# Reading a Helical Minibinder One Substitution at a Time

The target is a 4HB MCP domain-containing protein from bacteria, similar to the chemotaxis methyl-accepting receptor HlyB. The binder is an 87-residue helical minibinder.

Target sequence: MSRCDMRKWTERRIAFVSLWISGLSFLIASGSGIWFSYKAQKLDERNFCFNYINSKLESIKTDVPDLPRLLSGCAVDPATYCGNARAAVTKIRNLVMALNDGLLESNAQFKDLDDALAAVKIYLKDTNNGNKDVLIEMGEKITSMLRAVDSVGMKKIKCLESL

Starting binder sequence: MLKKLEKLLKKIEKLVKKIEKKKGKHKKKSDKKIKALKKKIGYLKDQIEDIKDGNGDTSEEELKEIYDNASDIYKFVKKKAKKLEKQ

Structure prediction before any mutation:
Amino acid sequence: MSRCDMRKWTERRIAFVSLWISGLSFLIASGSGIWFSYKAQKLDERNFCFNYINSKLESIKTDVPDLPRLLSGCAVDPATYCGNARAAVTKIRNLVMALNDGLLESNAQFKDLDDALAAVKIYLKDTNNGNKDVLIEMGEKITSMLRAVDSVGMKKIKCLESL
Amino acid sequence: MLKKLEKLLKKIEKLVKKIEKKKGKHKKKSDKKIKALKKKIGYLKDQIEDIKDGNGDTSEEELKEIYDNASDIYKFVKKKAKKLEKQ
Repeated sequence: MSRCDMRKWTERRIAFVSLWISGLSFLIASGSGIWFSYKAQKLDERNFCFNYINSKLESIKTDVPDLPRLLSGCAVDPATYCGNARAAVTKIRNLVMALNDGLLESNAQFKDLDDALAAVKIYLKDTNNGNKDVLIEMGEKITSMLRAVDSVGMKKIKCLESL
Repeated sequence: MLKKLEKLLKKIEKLVKKIEKKKGKHKKKSDKKIKALKKKIGYLKDQIEDIKDGNGDTSEEELKEIYDNASDIYKFVKKKAKKLEKQ
């Protein structure tokens, strides 16, 4: 009689321990799942922003160094080069806007660069052919500013905070 | 091309309003992110107004660059809006 009662008592303790272990396992599994989901979401946001910013920076390195040639060409052969020069200035301004919002809200170099690009756009619109020496000098100045921005802008990407 | 660009701008504005509604009451941090998106839309609107005011001065190459930028903004905003729907 007491052996039967002790086995039932032991089985109840084993059942209680099993319920406690099952409850703990459920909490660990649920917590692990929430933690991994949170980590995956944060990683995806970081990767999306990094890919966006890197795409814009690669476009600067690939497409922008040709601006002095296009501006010089516009001064000499407007029909061939001025359309492409205007498009290049517009593309660079779009890239600067994307980088400024994503990286450095208060970076004076991005503001100065955009102001220089706006002046070039106005100069191209308001003057027939423009002065060749002025256009070349503007193009070289913009290229130098872009190189300076590229060398500084990669140190701290704050993608999760800016968007 | 210009009509396609204006249509794309309207799509972007609708998505930003959708994002704004889902986040609008809770934190000033979401207001800062929405303000940044509205600034990009404002810049794009200014480019479109320049095309309209320019009496055909805008080259096909420049118009393509504006459209490509608008497309990039649309992809960015669409991904953000889709992420908020999953939450």

In the starting model, the binder lays its second and third helices against the target. Helix 3 runs past the target's Gly83, Ala87, Thr90 and Asn94, then on to Lys56, Tyr52, Phe48 and Glu45. Helix 2 reaches Asn94, Met97, Tyr52 and Asp101, along with Leu163 in the target's tail. The surface is mixed: greasy and aromatic patches sit among charged side chains and exposed backbone.

Every structure and outcome here was computed, and nobody has yet checked any of them in the laboratory. Each trial changed one residue in the best design so far, called the incumbent, and was compared with it.

## Trial 1: Leu37 to Val

Leu37 sits on binder helix 2, where it made only slight contact with the target's Leu163. The substitution kept the side chain hydrophobic but made it smaller.

Predicted affinity was lower, so the starting design remained the incumbent. The model could not settle on a reliable placement for the variant, leaving no new contacts to interpret. So light a contact does not explain the loss; valine's poorer fit within a helix may have contributed.

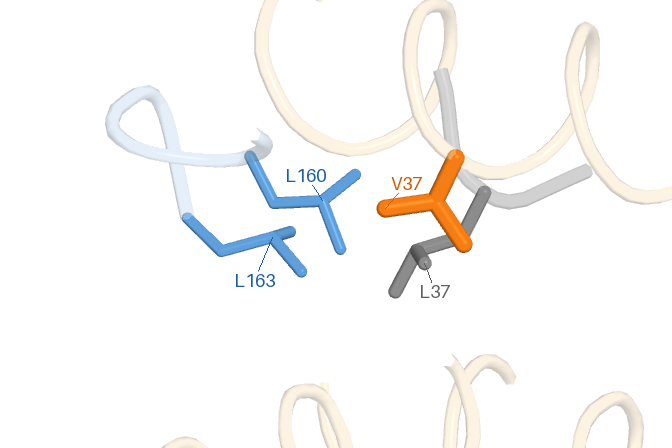
Leu37 to Val, with the old side chain in gray, the new one in orange and the target's Leu160 and Leu163 in blue. Each close-up shows one of several predicted models, with close polar atoms joined by dashes; some don't hold up in repeat predictions, and the text doesn't count them.

## Trial 2: Phe76 to Met

Phe76, on binder helix 3, lay against the target's Phe48, Tyr52 and Leu163. Methionine is also large and hydrophobic, but it is flexible and has no ring.

Computed binding was essentially unchanged, and the incumbent was kept. Met76 touched the same three target residues, while the binder's Asp72 gained a contact with Tyr52. Bulk and greasiness probably matter more here than the ring itself.

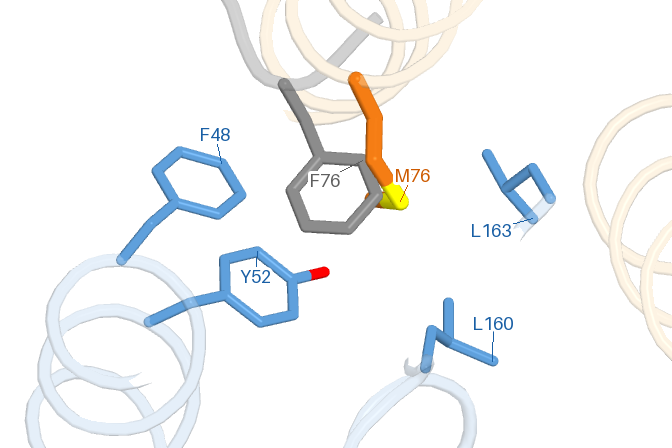
Phe76 to Met, shown with the target's Phe48, Tyr52, Leu160 and Leu163.

## Trial 3: Ser59 to Pro

Ser59 lies in the loop before binder helix 3 and rested against the target's Gly83. Proline replaced its small polar side chain with a rigid, nonpolar ring.

The calculation favored this variant, which became the new incumbent. Pro59 kept the contact with Gly83 and added one with Arg86. The likely benefit is a larger nonpolar surface, perhaps helped by a stiffer loop.

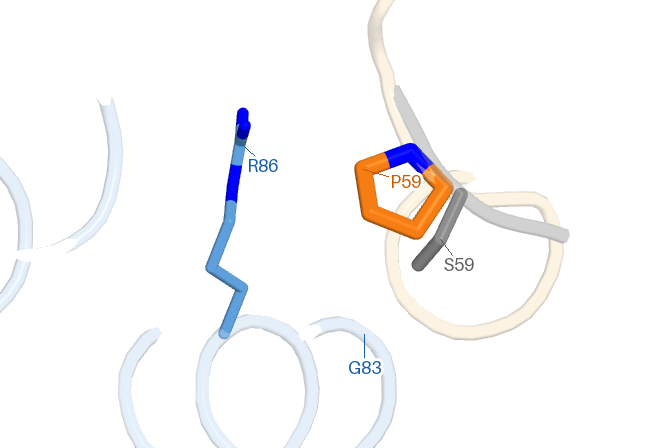
Ser59 to Pro, shown with the target's Gly83 and Arg86.

## Trial 4: Leu37 to Val

The Leu37 substitution was tried again, now in the design carrying Pro59. In this incumbent, Leu37 had no lasting contact with the target.

Predicted affinity was much lower, and the Pro59 design stayed in place. Once more the model gave no dependable arrangement. With no target contact to lose, the interface offers no explanation; a role for Leu37 inside the binder is possible but not shown.

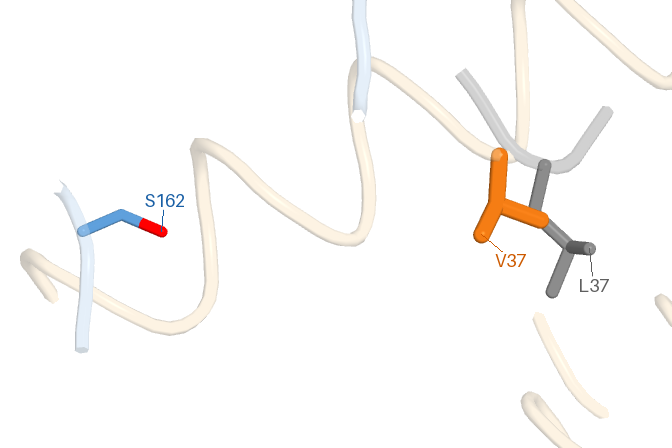
Leu37 to Val in the Pro59 design, shown with the target's Ser162.

## Trial 5: Glu61 to Lys

Glu61, near the start of binder helix 3, packed against the target's Gly83. Lysine reversed its charge.

By the model, this variant was far less likely to bind, and the incumbent was unchanged. Its position on the target was too uncertain to read contacts from. The target's Arg86 lies close to this part of the binder, so an added positive charge may be unwelcome.

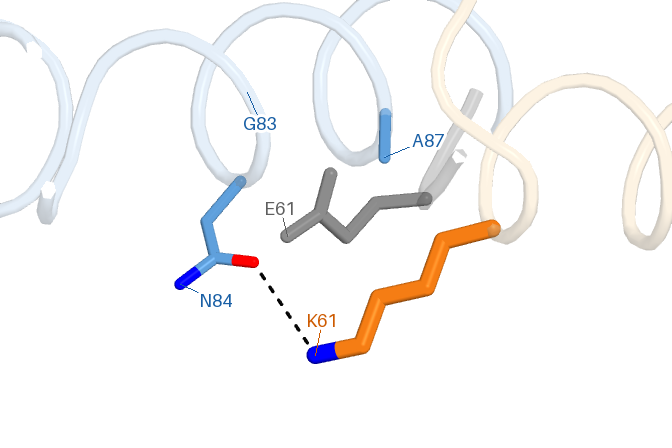
Glu61 to Lys, shown with the target's Gly83, Asn84 and Ala87.

## Trial 6: Gln47 to Arg

Gln47 on binder helix 2 hydrogen-bonded to the target's Asn94. Arginine can also form hydrogen bonds, but it is longer and positively charged.

Computed binding went down sharply, and the incumbent held. No trustworthy pose emerged to show where Arg47 would go. The added size and charge may not suit a spot where a neutral amide had paired with another amide.

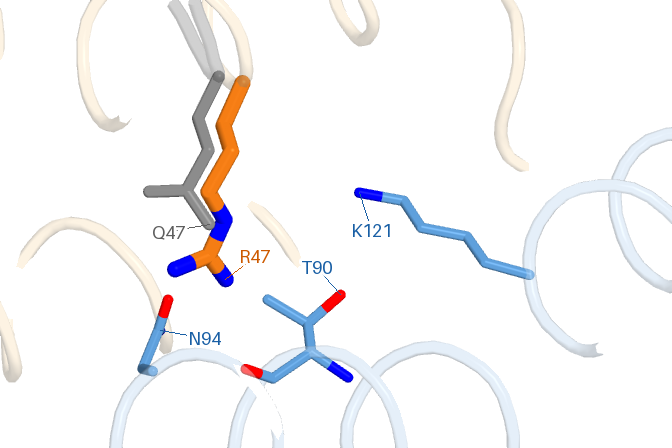
Gln47 to Arg, with the variant laid onto the earlier design's pose and the target's Thr90, Asn94 and Lys121 drawn.

## Trial 7: Glu62 to Ala

Glu62 on binder helix 3 was heavily engaged. It formed salt bridges with the target's Arg86 and Lys121, hydrogen-bonded to Thr90, and packed against Arg86 and Thr90. Alanine removed both the charge and most of the side chain.

The calculation strongly disfavored the change, so Glu62 was retained. The variant had no well-defined placement. Alanine cannot form the salt bridges or the side-chain hydrogen bond, which probably accounts for much of the loss.

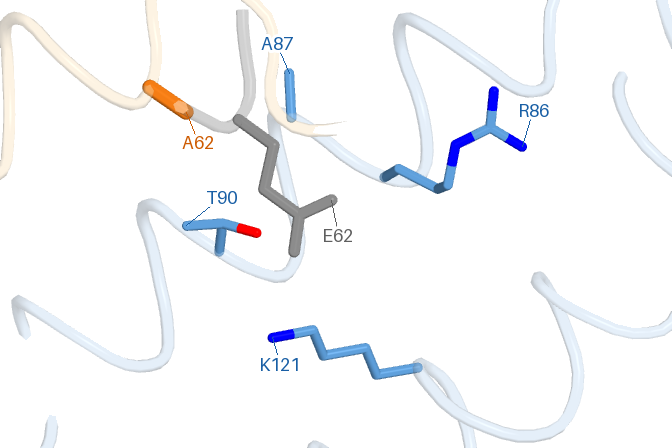
Glu62 to Ala, shown with the target's Arg86, Ala87, Thr90 and Lys121.

## Trial 8: Glu62 to Gln

At the same position, glutamine nearly matched glutamate's size and could still hydrogen-bond, but it carried no charge. At stake were the same contacts with Arg86, Thr90 and Lys121.

Predicted affinity was again far lower, and the incumbent survived. The model could not place this variant reliably either. Because size was nearly preserved, the missing negative charge is the likeliest cause.

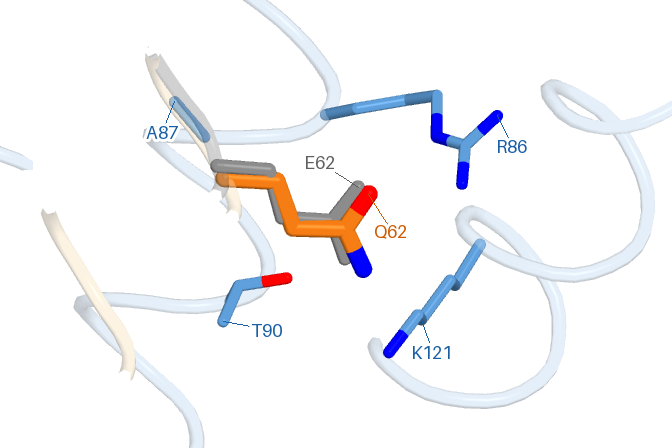
Glu62 to Gln, with the variant laid onto the earlier design's pose and the target's Arg86, Ala87, Thr90 and Lys121 drawn.

## Trial 9: Asn69 to Thr

Asn69, midway along binder helix 3, packed against the target's Asn94. Threonine is still polar but lacks the amide group.

The variant was much less likely to bind, by the model, and was not carried forward. Its predicted pose was too unsure to yield contacts. Losing the amide opposite Asn94 may matter, though one modest contact hardly explains so large a drop.

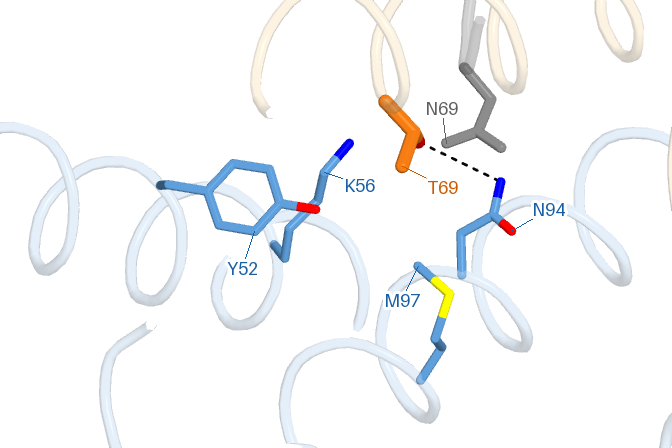
Asn69 to Thr, shown with the target's Tyr52, Lys56, Asn94 and Met97.

## Trial 10: Thr58 to Glu

Thr58, beside Pro59 in the loop, only grazed the target's Arg86. Glutamate introduced a longer side chain with a negative charge.

Computed binding fell steeply, leaving the incumbent as it was. Glu58 found no lasting partner on the target, and Pro59 lost its contacts with Gly83 and Arg86. Elsewhere, Lys40 packed on Met97, Asn69 hydrogen-bonded to Asn94, and Lys80 hydrogen-bonded to the backbone of Leu163. Those gains evidently did not compensate, and the lost proline contacts may be part of the reason.

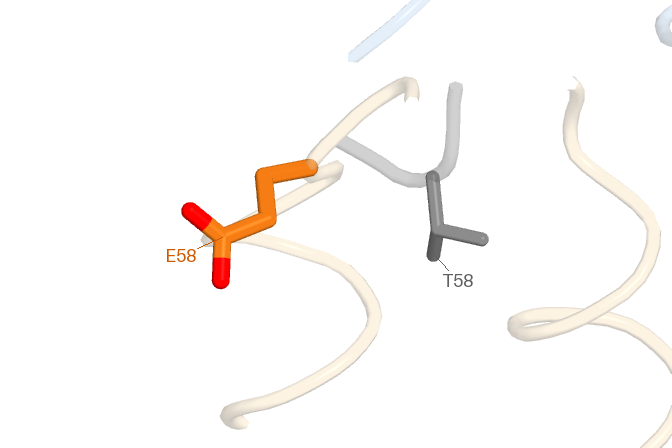
Thr58 to Glu, with the old binder laid onto the new pose; no target residue is close enough to be drawn.

## Trial 11: Glu62 to Asp

Aspartate kept the negative charge at position 62 but shortened the side chain. Glu62 still had its salt bridges to Arg86 and Lys121 and its hydrogen bond to Thr90.

The calculation disfavored aspartate by a wide margin, so glutamate stayed. No firm binding arrangement was found. Charge alone appears insufficient; the shorter side chain probably cannot reach the same partners well.

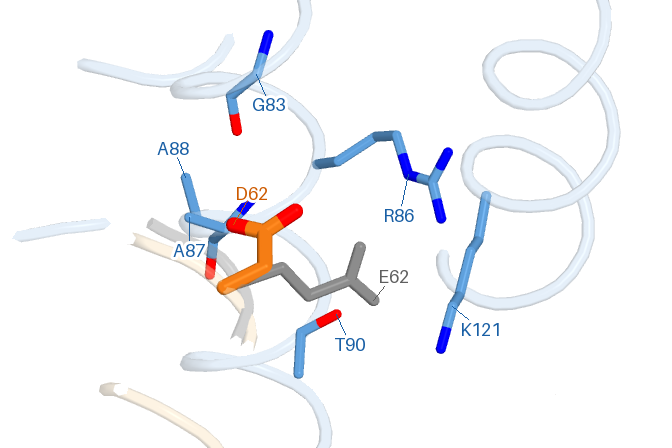
Glu62 to Asp, with the variant laid onto the earlier design's pose and the target's Gly83, Arg86, Ala87, Ala88, Thr90 and Lys121 drawn.

## Trial 12: Phe76 to Asn

In this incumbent, Phe76 packed on the target's Phe48 and Tyr52. Asparagine put a small polar side chain in its place.

Predicted affinity dropped by a large amount, and Phe76 was kept. The model offered no convincing pose. A small amide is a poor substitute for a large hydrophobic group beside two aromatic residues, which likely explains the result.

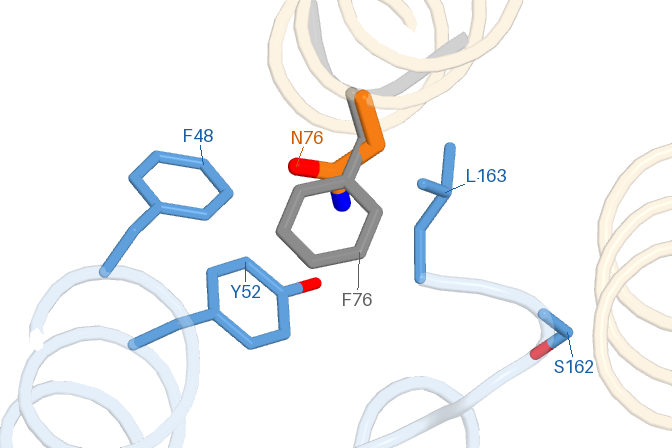
Phe76 to Asn, with the variant laid onto the earlier design's pose and the target's Phe48, Tyr52, Ser162 and Leu163 drawn.

## Trial 13: Glu62 to Ser

Serine at position 62 was small, polar and uncharged. It replaced the glutamate that engaged Arg86, Thr90 and Lys121.

Binding was predicted to be far weaker, and the incumbent did not change. The variant's placement remained unresolved. Serine lacks both the charge and the length of glutamate, so the salt bridges would be lost.

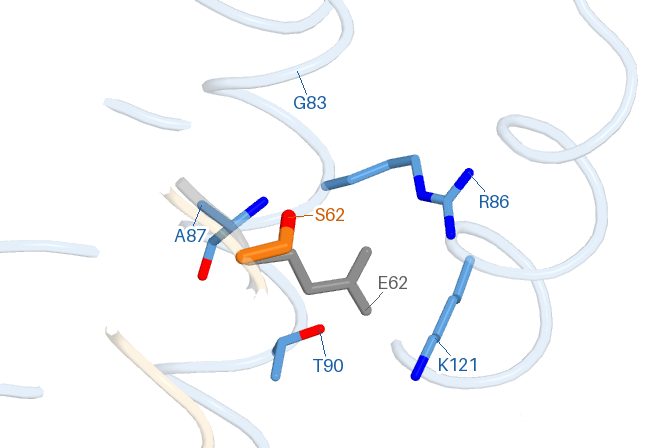
Glu62 to Ser, with the variant laid onto the earlier design's pose and the target's Gly83, Arg86, Ala87, Thr90 and Lys121 drawn.

## Trial 14: Pro59 to Glu

Pro59 packed against the target's Gly83 and Arg86. Glutamate offered a charge opposite to that of Arg86 but gave up the compact ring.

The model rated this variant far less likely to bind, so proline remained. Glu59 made only a glancing contact with Arg86, and the neighboring Glu62 lost both its packing and its salt bridge with that arginine. The new acid may have disturbed an arrangement that already satisfied Arg86.

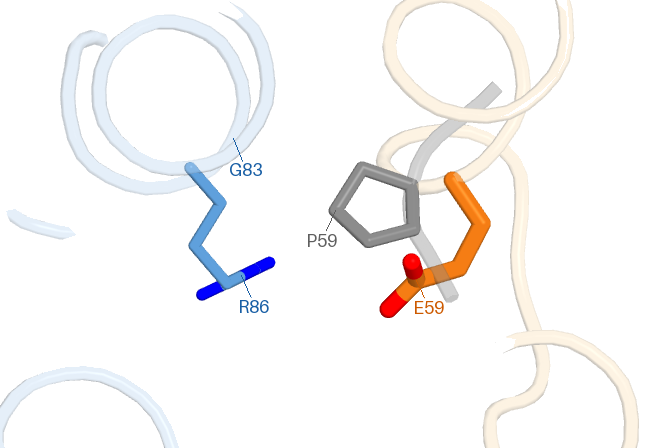
Pro59 to Glu, shown with the target's Gly83 and Arg86.

## Trial 15: Lys40 to Arg

Lys40 on binder helix 2 lightly touched the target's Met97, Ala98 and Leu160. Arginine preserved the positive charge on a larger head group.

Predicted affinity was higher, and the Arg40 design became the incumbent. Arg40 packed on Met97 and Ala98 and hydrogen-bonded to Tyr52, while the binder's Asn69 gained a hydrogen bond to Asn94. Arginine's broader head group probably makes fuller use of this mixed surface.

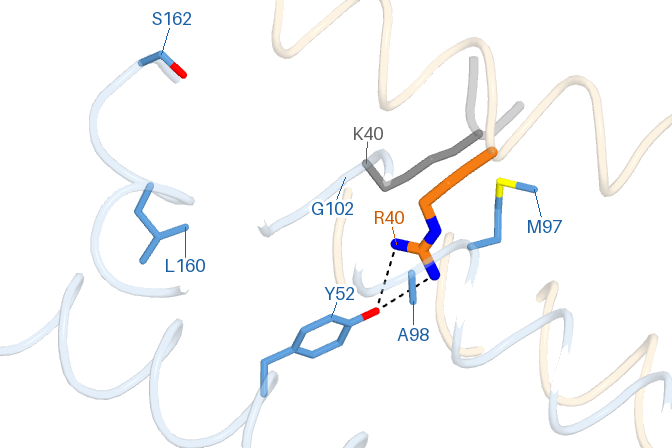
Lys40 to Arg, shown with the target's Tyr52, Met97, Ala98, Gly102, Leu160 and Ser162.

## Trial 16: Lys33 to Asp

Lys33 on binder helix 2 packed against Ser162 and Leu163 in the target's tail. Aspartate was shorter and reversed the charge.

Computed binding went up, making this the new incumbent. Asp33 hydrogen-bonded to the backbone of Glu161 and Ser162 and to Ser162's side chain, and it packed on Leu160 and Leu163. Elsewhere, Leu37 reached Leu160, Tyr43 packed on Asn94, and Lys80 hydrogen-bonded to the backbone of Cys159. A short acidic group seems well suited to the polar tail, though the other new contacts may also have helped.

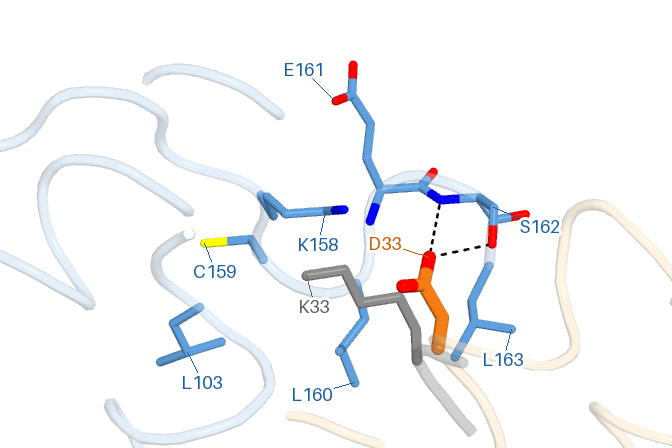
Lys33 to Asp, shown with the target's Leu103, Lys158, Cys159, Leu160, Glu161, Ser162 and Leu163.

## Trial 17: Glu62 to Asp

Aspartate returned to position 62, this time alongside Pro59, Arg40 and Asp33. Glu62 now packed on Arg86, Ala87 and Thr90, and kept its two salt bridges and its hydrogen bond to Thr90.

The calculation again disfavored the shorter acid heavily, and the incumbent stood. As before, no reliable pose was available. The repeat in a changed design supports the inference that length matters as well as charge.

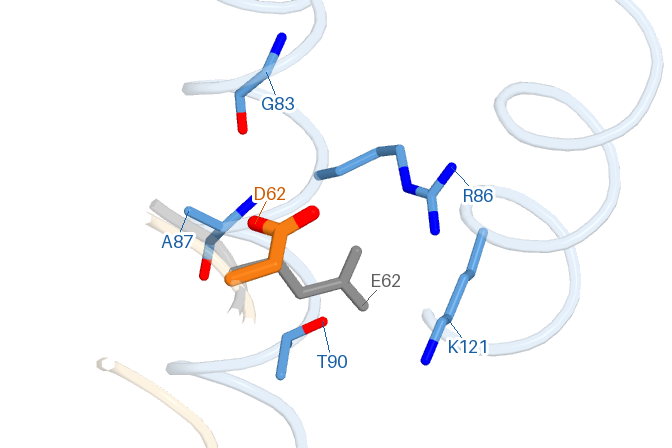
Glu62 to Asp in the later design, with the variant laid onto the earlier design's pose and the target's Gly83, Arg86, Ala87, Thr90 and Lys121 drawn.

## Trial 18: Ile66 to Phe

Ile66 on binder helix 3 just brushed the target's Thr90. Phenylalanine added a bulky aromatic ring.

Predicted affinity was much lower, so Ile66 was retained. The model could not say with confidence how the variant would sit. The larger ring may be hard to accommodate, but the slight original contact does not settle the matter.

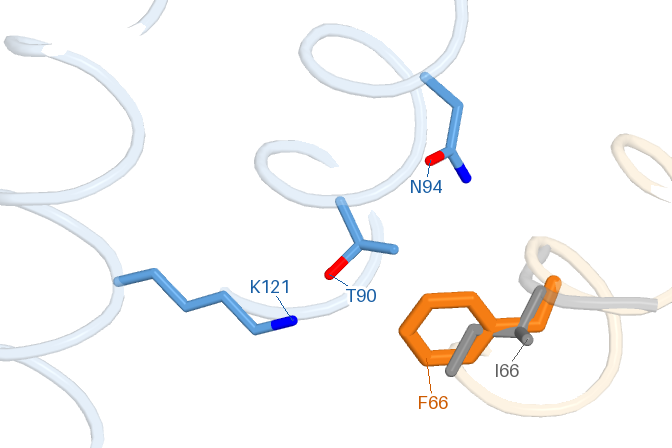
Ile66 to Phe, shown with the target's Thr90, Asn94 and Lys121.

## The final design

The best design combined Ser59 to Pro, Lys40 to Arg and Lys33 to Asp. Its predicted affinity was far higher than that of the starting design, and its modelled interface was well defined.

Final binder sequence: MLKKLEKLLKKIEKLVKKIEKKKGKHKKKSDKDIKALKKRIGYLKDQIEDIKDGNGDTPEEELKEIYDNASDIYKFVKKKAKKLEKQ

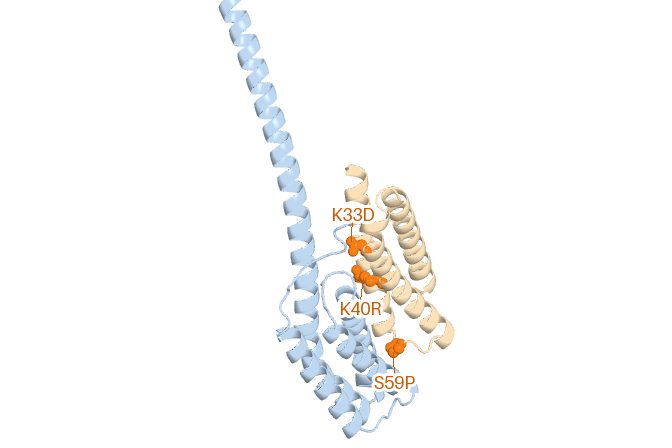
The whole final complex, with the target in pale blue, the binder in pale orange and the side chains that differ from the start shown as orange spheres.

## What this target wants from a binder

The predictions favor a binder that matches each part of this mixed surface with its own chemistry. Near Arg86, Thr90 and Lys121, position 62 calls for a side chain that is both negatively charged and long enough: glutamate outperformed alanine, serine, glutamine and aspartate. Next to it, proline at 59 was preferred to serine or glutamate. Adding an acid at 58 or 59 did not help, despite the nearby arginine, and neither did a lysine at 61.

Beside Phe48 and Tyr52, position 76 needs a large hydrophobic side chain. Phenylalanine and methionine were about equal in the starting design, while asparagine fared badly in a later one. Near Tyr52, Met97 and Ala98, arginine at 40 was favored over lysine. Along the target's tail, aspartate at 33 was favored over lysine, probably through hydrogen bonds to the exposed backbone and Ser162.

Opposite Asn94, the amides Gln47 and Asn69 are best left alone: arginine at 47 and threonine at 69 were both strongly disfavored. Leu37 and Ile66 also deserve caution, since valine and phenylalanine, respectively, lowered predicted binding for reasons the contacts do not make clear. The final model also pairs Asp72 with Lys56, Lys39 with Asp101 and Lys79 with Asp44. No substitution tested those positions, so their importance remains open.